The target is a phosphohistidine phosphatase from Pseudomonadota.

Here is its sequence: MKRLTLLRHAKSSWGQPGLADHDRPLNQRGQHDAPLMARRLVTHDVRPSLIVTSSAKRARQTAKLLAREIGYPIEFMHTEKSLYLADPTTILEVIETQEDAFSDIIICCHNPGITDLANQLSGLAIDNVPTCGMVIITTDTDHWSEIASSARSFIGFDYPKKTQ

And here is our starting minibinder: MTEKEREDAELFEILKRLSKRVDEDPSFLLELKREARKLAGQTDNPSVAKQLQGRFMDVWWKYTR

Predicted starting complex, target first:
Amino acid sequence: MKRLTLLRHAKSSWGQPGLADHDRPLNQRGQHDAPLMARRLVTHDVRPSLIVTSSAKRARQTAKLLAREIGYPIEFMHTEKSLYLADPTTILEVIETQEDAFSDIIICCHNPGITDLANQLSGLAIDNVPTCGMVIITTDTDHWSEIASSARSFIGFDYPKKTQ
Amino acid sequence: MTEKEREDAELFEILKRLSKRVDEDPSFLLELKREARKLAGQTDNPSVAKQLQGRFMDVWWKYTR
């Protein structure tokens, strides 16, 4: 069995003139929401053997804040450039090529690709995964390369403003 | 077996030995973390590095929840 968490980066700051989109940091709301949602991941018993993040600063900061909060060693996070503004096909390819030794993976990247892939894998009709929102899915396969063709179970859709 | 393949296989044996020490005495967990990172850095094969990480992380969560 494998577990996948699809995480949209937390809320970023307004762009400054001359600052590239790739380099926009989290704003104060995003800095608050990332540890909040990390604590909610613990309630879902998510124990990542791998955290993969887009190269965008806002995604890397989200993943780092989350990793620190749940006790994941920061030095084991992976950055994947192809996840920057990736479409669902690209996100899925990153997942499918992961080593099967990773039984629990968090992918931190962007909309609309993350919402589209979450719907494709869960069978839900989520209109929008909000910033710092997460979709948790399990699969019976032992091989990431088979995730799209294997039985999958939707575990949860959680986000900062969701009523607890 | 090539010298690189033999070196890579040795990395898994080292990790296995260190993991056994942690099972016997969990106070070695932080040492295991440091050594797992070093082992992953000693191979040119990205697959081997990732496999080492996956095995380490299974031990990590066992003792840190």
């Amino acid at each position: 069995m494998k577990r996948l968490t699809l995480l949209r980066h937390a809320k970023s700051s307004w762009g400054q003139p001359g600052l590239a989109d790739h380099d926009r940091p989290l704003n104060q709301r995003g800095q608050h929401d990332a540890p909040l949602m990390a604590r909610r991941l613990v309630t879902h018993d998510v124990r990542p053997s791998l955290i993969v993040t887009s190269s965008a600063k806002r995604a890397r900061q989200t993943a780092k804040l989350l990793a620190r909060e749940i006790g994941y060693p920061i030095e084991f996070m992976h950055t994947e450039k192809s996840l920057y503004l990736a479409d669902p096909t690209t996100i899925l390819e990153v997942i499918e090529t992961q080593e099967d030794a990773f039984s629990d993976i968090i992918i931190c990247c962007h909309n609309p690709g993350i919402t589209d892939l979450a719907n494709q894998l869960s069978g839900l009709a989520i209109d929008n995964v909000p910033t710092c929102g997460m979709v948790i899915i399990t699969t019976d396969t032992d091989h990431w390369s088979e995730i799209a063709s294997s039985a999958r179970s939707f575990i949860g859709f959680d986000y900062p403003k969701k009523t607890q | 077996m090539t010298e690189k393949e033999r070196e890579d296989a040795e990395l898994f044996e080292i990790l296995k030995r260190l993991s056994k020490r942690v099972d016997e005495d969990p106070s070695f967990l932080l040492e295991l973390k440091r050594e797992a990172r070093k082992l992953a850095g000693q191979t040119d094969n990205p697959s081997v590095a990732k496999q080492l990480q996956g095995r380490f992380m299974d031990v990590w969560w066992k003792y840190t929840r």

Every structure and outcome we discuss is a prediction model's view of the interface, not a lab measurement.

Our first mutant is K33E/R37G, and against the running best, for now the starting design, it likely loses on predicted binding. Both positions sit in the binder's second helix. K33 lies against the target's P73 and forms a salt bridge with its E75, while R37 hydrogen-bonds to the backbone of that same glutamate. Neither replacement keeps a steady contact. The chemistry offers a plausible reason: we have put an acid near an acid, and glycine has no side chain to reach across with.

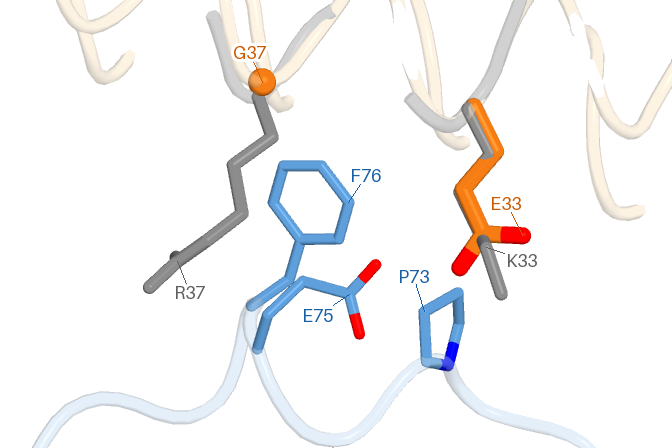
K33E/R37G near the target's P73, E75 and F76, with old side chains in gray, new ones in orange and target residues in blue. Dashes in these pictures mark polar contacts in a single prediction; the discussion ignores those that don't recur across predictions.

With R37P/F56D in place, the target is predicted to be engaged far worse than by the running best. The binder cannot be placed with confidence, so we have only the old contacts to reason from. R37 holds the target's E75, and F56, in the binder's third helix, rests against the target's F76. Proline tends to break helices and aspartate is a poor partner for an aromatic ring, so either could be responsible.

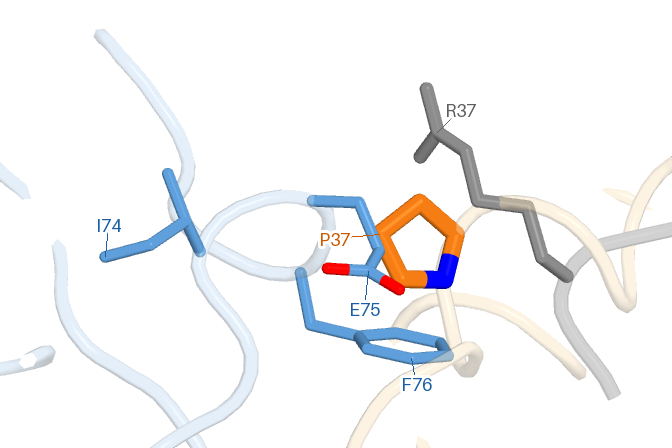
R37P, laid onto the earlier design's pose, beside the target's I74, E75 and F76.

The K50A mutant is predicted to show much stronger binding than the running best. In the third helix, the binder's K50 lies against the target's H78, E99 and F102. Alanine lets go of H78 but keeps the others, and the binder's F56 gains a contact with the target's P73. You might expect a lysine beside a glutamate to be useful, but this one makes no salt bridge. Perhaps removing a long, charged side chain lets the helix settle more comfortably. We carry K50A forward.

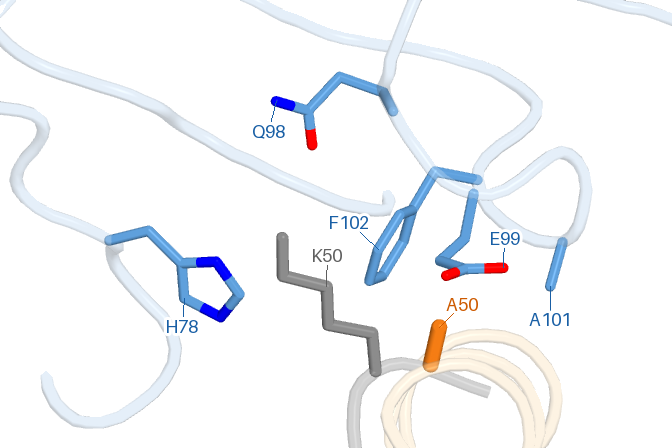
K50A among the target's H78, Q98, E99, A101 and F102.

Were the binder to take on S47R/W61E, the expected result would be a large loss of binding. Both mutations are in the third helix. Position 47 only grazes the target's E99, whether serine or arginine. W61, however, spreads across the target's R47, P48, I70, G71 and Y72, and hydrogen-bonds to the P48 backbone. Glutamate retains only the contact with R47, and the binder's Q53 and R65 lose their bonds to the target backbone at F76 and V46. The missing tryptophan ring is the likelier cause, though we cannot separate the mutations.

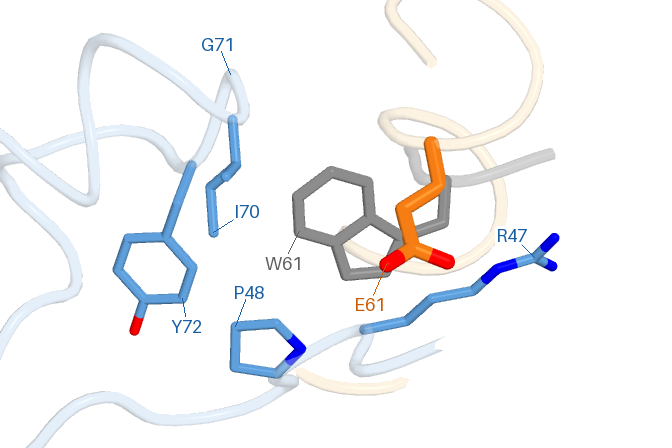
W61E with the target's R47, P48, I70, G71 and Y72.

We try P46A/F56L, and binding to the target drops sharply, per the model. Early in the binder's third helix, P46 just brushes the target's E99, while F56 touches its P73 and F76. Neither new residue holds a steady contact. The binder's M57 picks up F76, but its K33 and R37 lose their salt bridge and hydrogen bond to the target's E75, and its W60 leaves P73. Leucine may fill the space poorly, or losing the proline may alter how the helix begins.

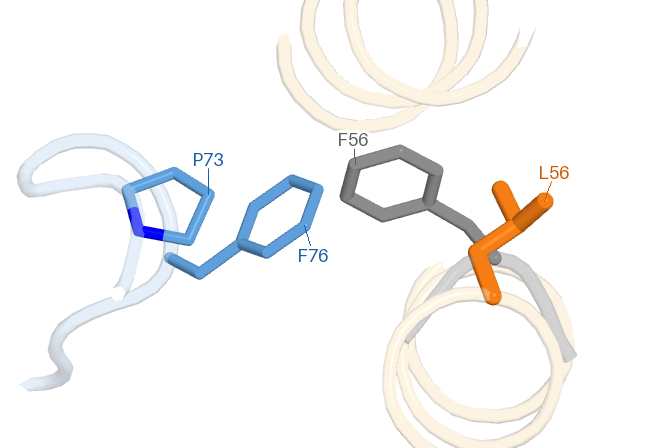
F56L opposite the target's P73 and F76.

Against the running best, A36Q/R65F is expected to lose on binding by a wide margin. In the second helix, glutamine makes fuller contact with the target's F76 than alanine does. Its neighbor R37, though, loses F76 and trades its backbone bond to the target's E75 for a salt bridge. At the binder's tail, phenylalanine still touches the target's V42 and R47 and removes a close pairing of positive charges, but gives up the arginine's hydrogen bond to the target's V46 backbone. Those backbone bonds may be worth more than what replaces them.

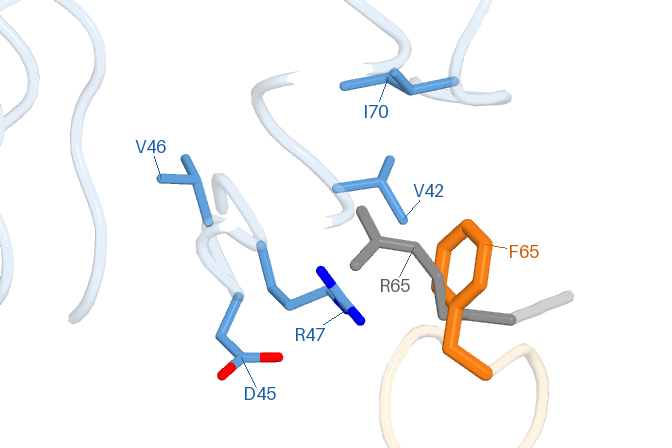
R65F near the target's V42, D45, V46, R47 and I70.

With K33H/R37M in place, the model has the target engaged far worse than by the running best. Histidine stays against the target's P73, and methionine against its E75 and F76, but the salt bridge and backbone bond to E75 are gone. Farther off, the binder's W61 loses the target's G71, and its R65 loses the bond to V46. I take this to suggest that covering this patch is not enough, and that E75 prefers long, positively charged partners.

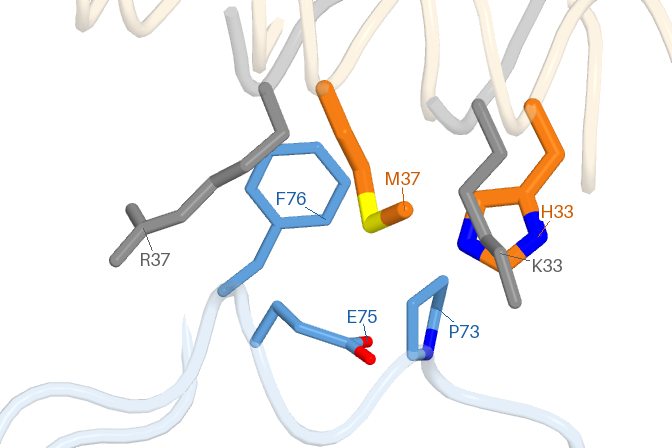
K33H/R37M beside the target's P73, E75 and F76.

The V59L mutant is predicted to bind much more weakly than the running best. Neither valine nor leucine at this third-helix position has a lasting contact with the target, yet the binder's R37 loses its hydrogen bond to the target's E75 backbone. Direct contacts do not explain so large an effect. One possibility is that the bigger side chain shifts the binder's helices against each other.

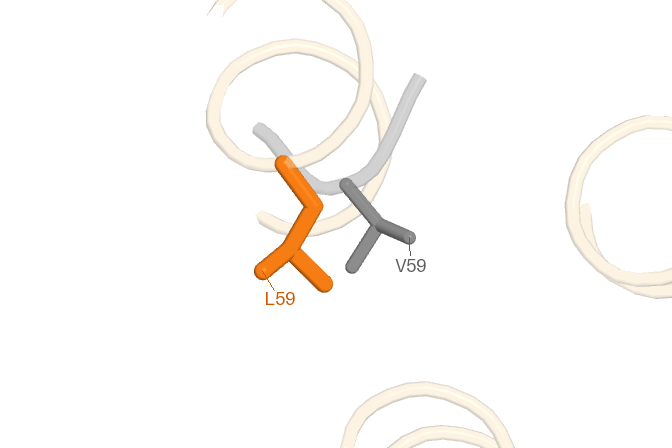
V59L, with no target residue close enough to be drawn.

Were the binder to take on R37M/F56L, we would predict a large loss of binding. Methionine again lies along the target's E75 and F76 without the backbone hydrogen bond, and leucine keeps F76 but not P73. The binder's M57 gains F76, while its W61 slips from the target's G71 and its R65 from V42 and V46. Each mutation has now appeared in different losing pairs, which casts suspicion on both without isolating either.

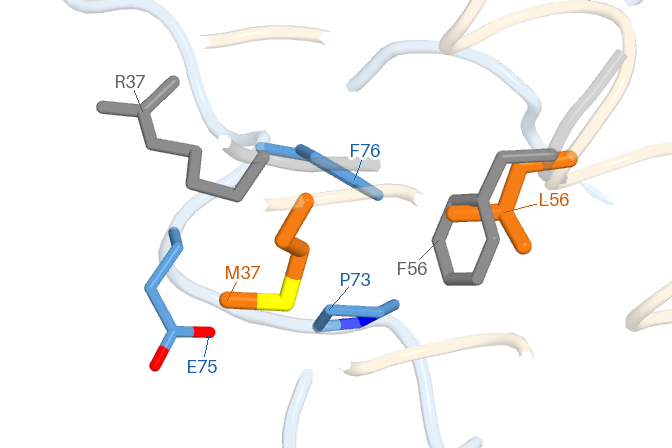
R37M/F56L facing the target's P73, E75 and F76.

We try R37L/F56Y, and modelled binding falls steeply. Tyrosine preserves phenylalanine's contacts with the target's P73 and F76. Leucine stays against the target's E75 and F76, but its side chain cannot donate a hydrogen bond. The binder's K33 also loses its salt bridge, its W60 shifts from the target's P73 to G71, and its W61 loses G71. Weaker polar anchoring at E75 is a reasonable explanation, although the added hydroxyl could contribute too.

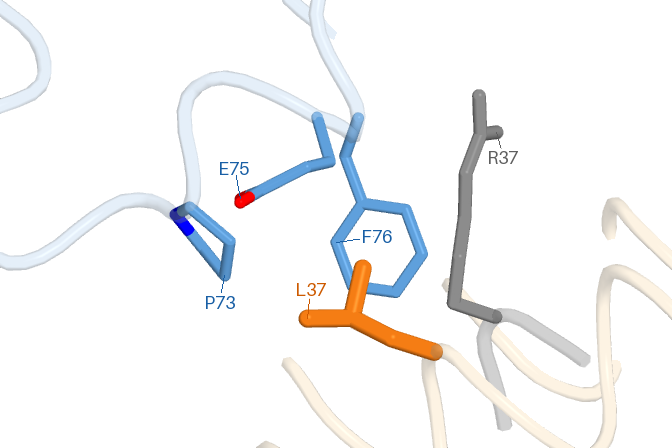
R37L next to the target's P73, E75 and F76.

Against the running best, S19I/K33R wins on predicted binding. Position 19, in the binder's first helix, has no stable contact with the target before or after. At 33, arginine keeps the contact with the target's P73 and the salt bridge to E75, though it no longer lies snugly against that glutamate. So the contacts do not account for the gain. Isoleucine might help stabilize the binder's own fold, but that is conjecture. Both mutations join the running best.

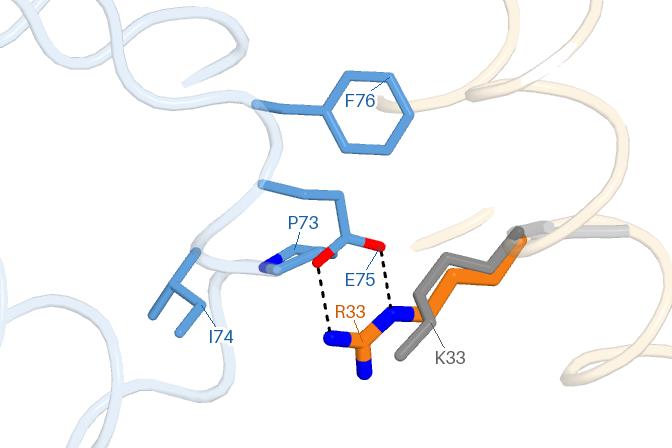
K33R with the target's P73, I74, E75 and F76.

With R33W/F56V in place, we expect the target to be engaged far worse than by the running best. Tryptophan reaches over the target's G71, Y72 and P73 but forfeits the salt bridge to E75, while valine keeps F76 and loses P73. The binder's R37 loses its backbone bond, and contacts shift at its M57, W60 and W61. Extra surface at 33 apparently cannot make up for a lost charge together with a smaller side chain at 56.

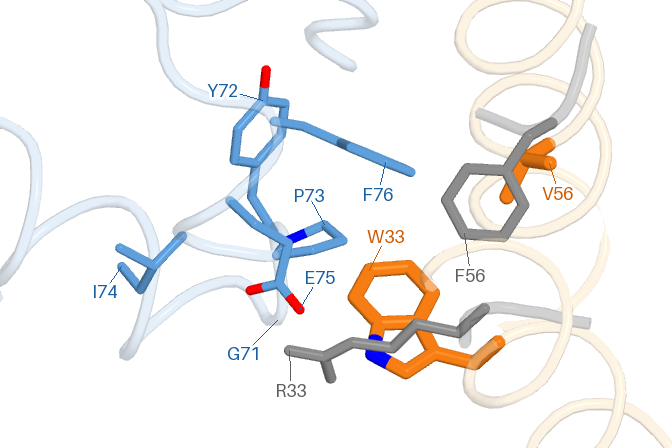
R33W/F56V along the target's stretch from G71 to F76.

The R37K/G54A mutant is expected to show stronger binding than the running best. Lysine does what arginine does here, bonding to the target's E75 backbone and resting against E75 and F76. In the third helix, G54 only skims the target's A101 and F102, whereas alanine makes proper contact with A101. The added methyl group may fill a small gap and steady the helix, although the pair must share the credit. We carry both forward.

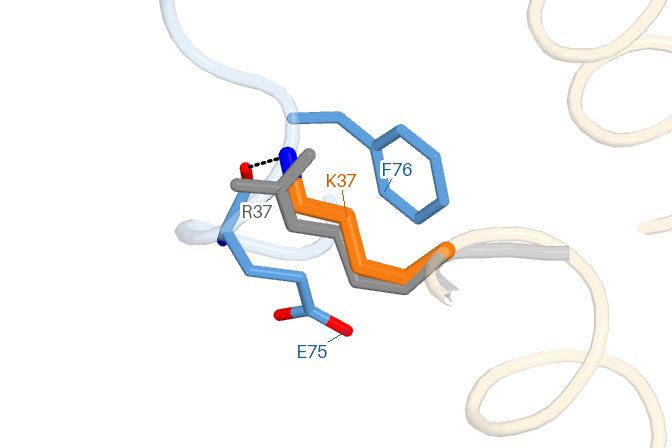
R37K beside the target's E75 and F76.

Were the binder to take on Q53Y, the computed result would be a loss of binding. From the third helix, Q53 hydrogen-bonds to the target's Y72 and to its backbone at S49 and F76. Tyrosine keeps the glutamine's contacts with the target's F76 and F102, but none of those bonds. Since this mutation comes alone, we can reasonably infer that the site favors a compact amide, able both to donate and to accept, despite its aromatic surroundings.

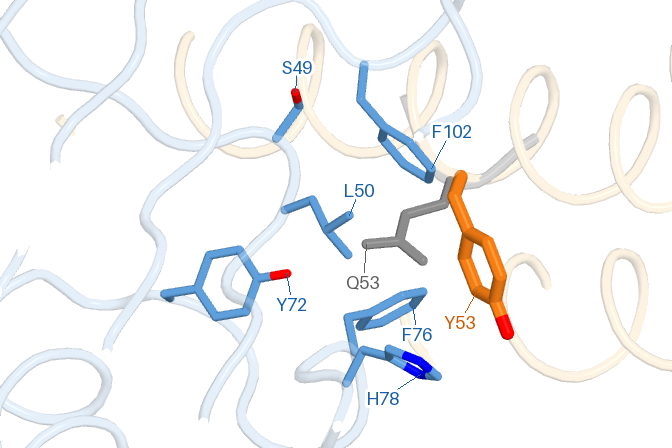
Q53Y among the target's S49, L50, Y72, F76, H78 and F102.

We try F56K/W61L, and binding drops heavily, according to the model. No reliable arrangement of the complex emerges, so there are no new contacts to inspect. In the running best, F56 covers the target's P73 and F76, and W61 spans the patch around its P48 and Y72. Bringing a charge to the first site while shrinking the side chain at the second probably removes too much of the nonpolar fit.

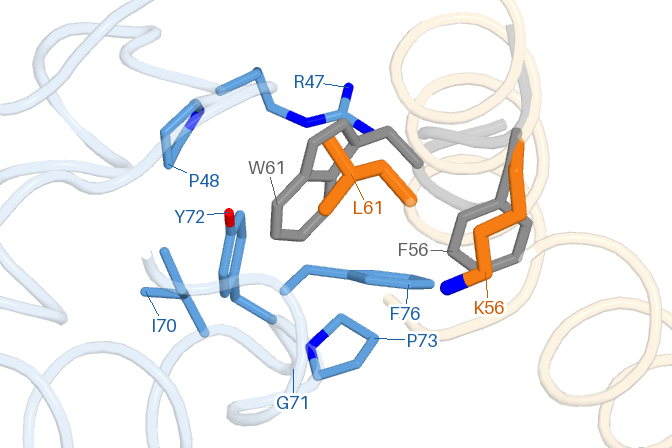
F56K/W61L with the target's R47, P48, I70 through P73, and F76.

Against the running best, R33K is predicted to tie on binding. Lysine, like arginine, touches the target's P73 and forms a salt bridge with its E75, so either long, positive side chain seems to serve. This hints that S19I matters in the earlier gain from S19I/K33R, although the surrounding sequence has since changed. The running best keeps R33.

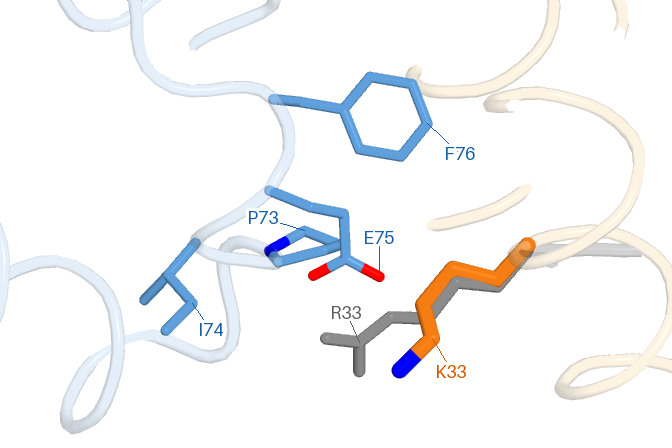
R33K near the target's P73, I74, E75 and F76.

Our best design overall therefore carries S19I/K33R/R37K/K50A/G54A. It is predicted to bind far better than the starting design, and its interface is modelled with confidence.

Here is its sequence: MTEKEREDAELFEILKRLIKRVDEDPSFLLELRREAKKLAGQTDNPSVAAQLQARFMDVWWKYTR

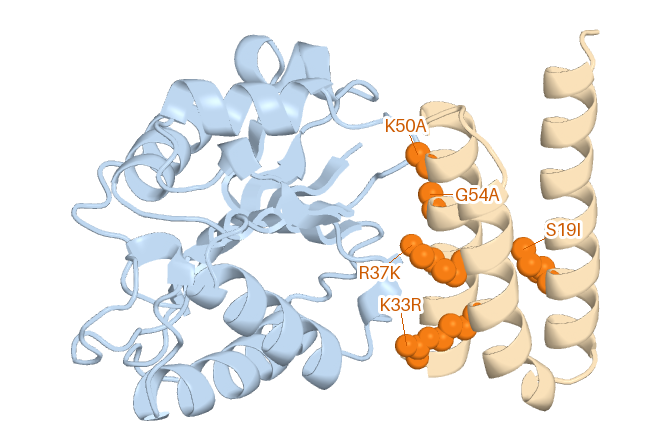
The whole final complex, with the target in pale blue, the binder in pale orange and the side chains that differ from the start as orange spheres.

So what does this target want from a binder? On the second helix, the predictions favor long, positive side chains facing the target's E75: lysine or arginine at 33 for the salt bridge, and either at 37 for the backbone hydrogen bond. On the third helix, they favor alanine at 50, the clearest single gain, and probably at 54, facing the target's surface from E99 to F102. They also favor glutamine at 53 for its hydrogen bonds, phenylalanine at 56 against the target's P73 and F76, and tryptophan at 61 around the target's P48 and Y72, though the evidence at 56 and 61 comes from paired mutations. The binder's Q51, M57 and W60 add contacts but are never varied, and its R65 ties the tail to the target's V46 backbone.

The predictions argue against removing the positive charges at 33 and 37, shrinking or charging the aromatic residues at 56 and 61, and trading hydrogen bonds to the target's backbone for bulk. They also favor keeping the binder's V59, where even a conservative mutation with no steady target contact is computed to cost a great deal.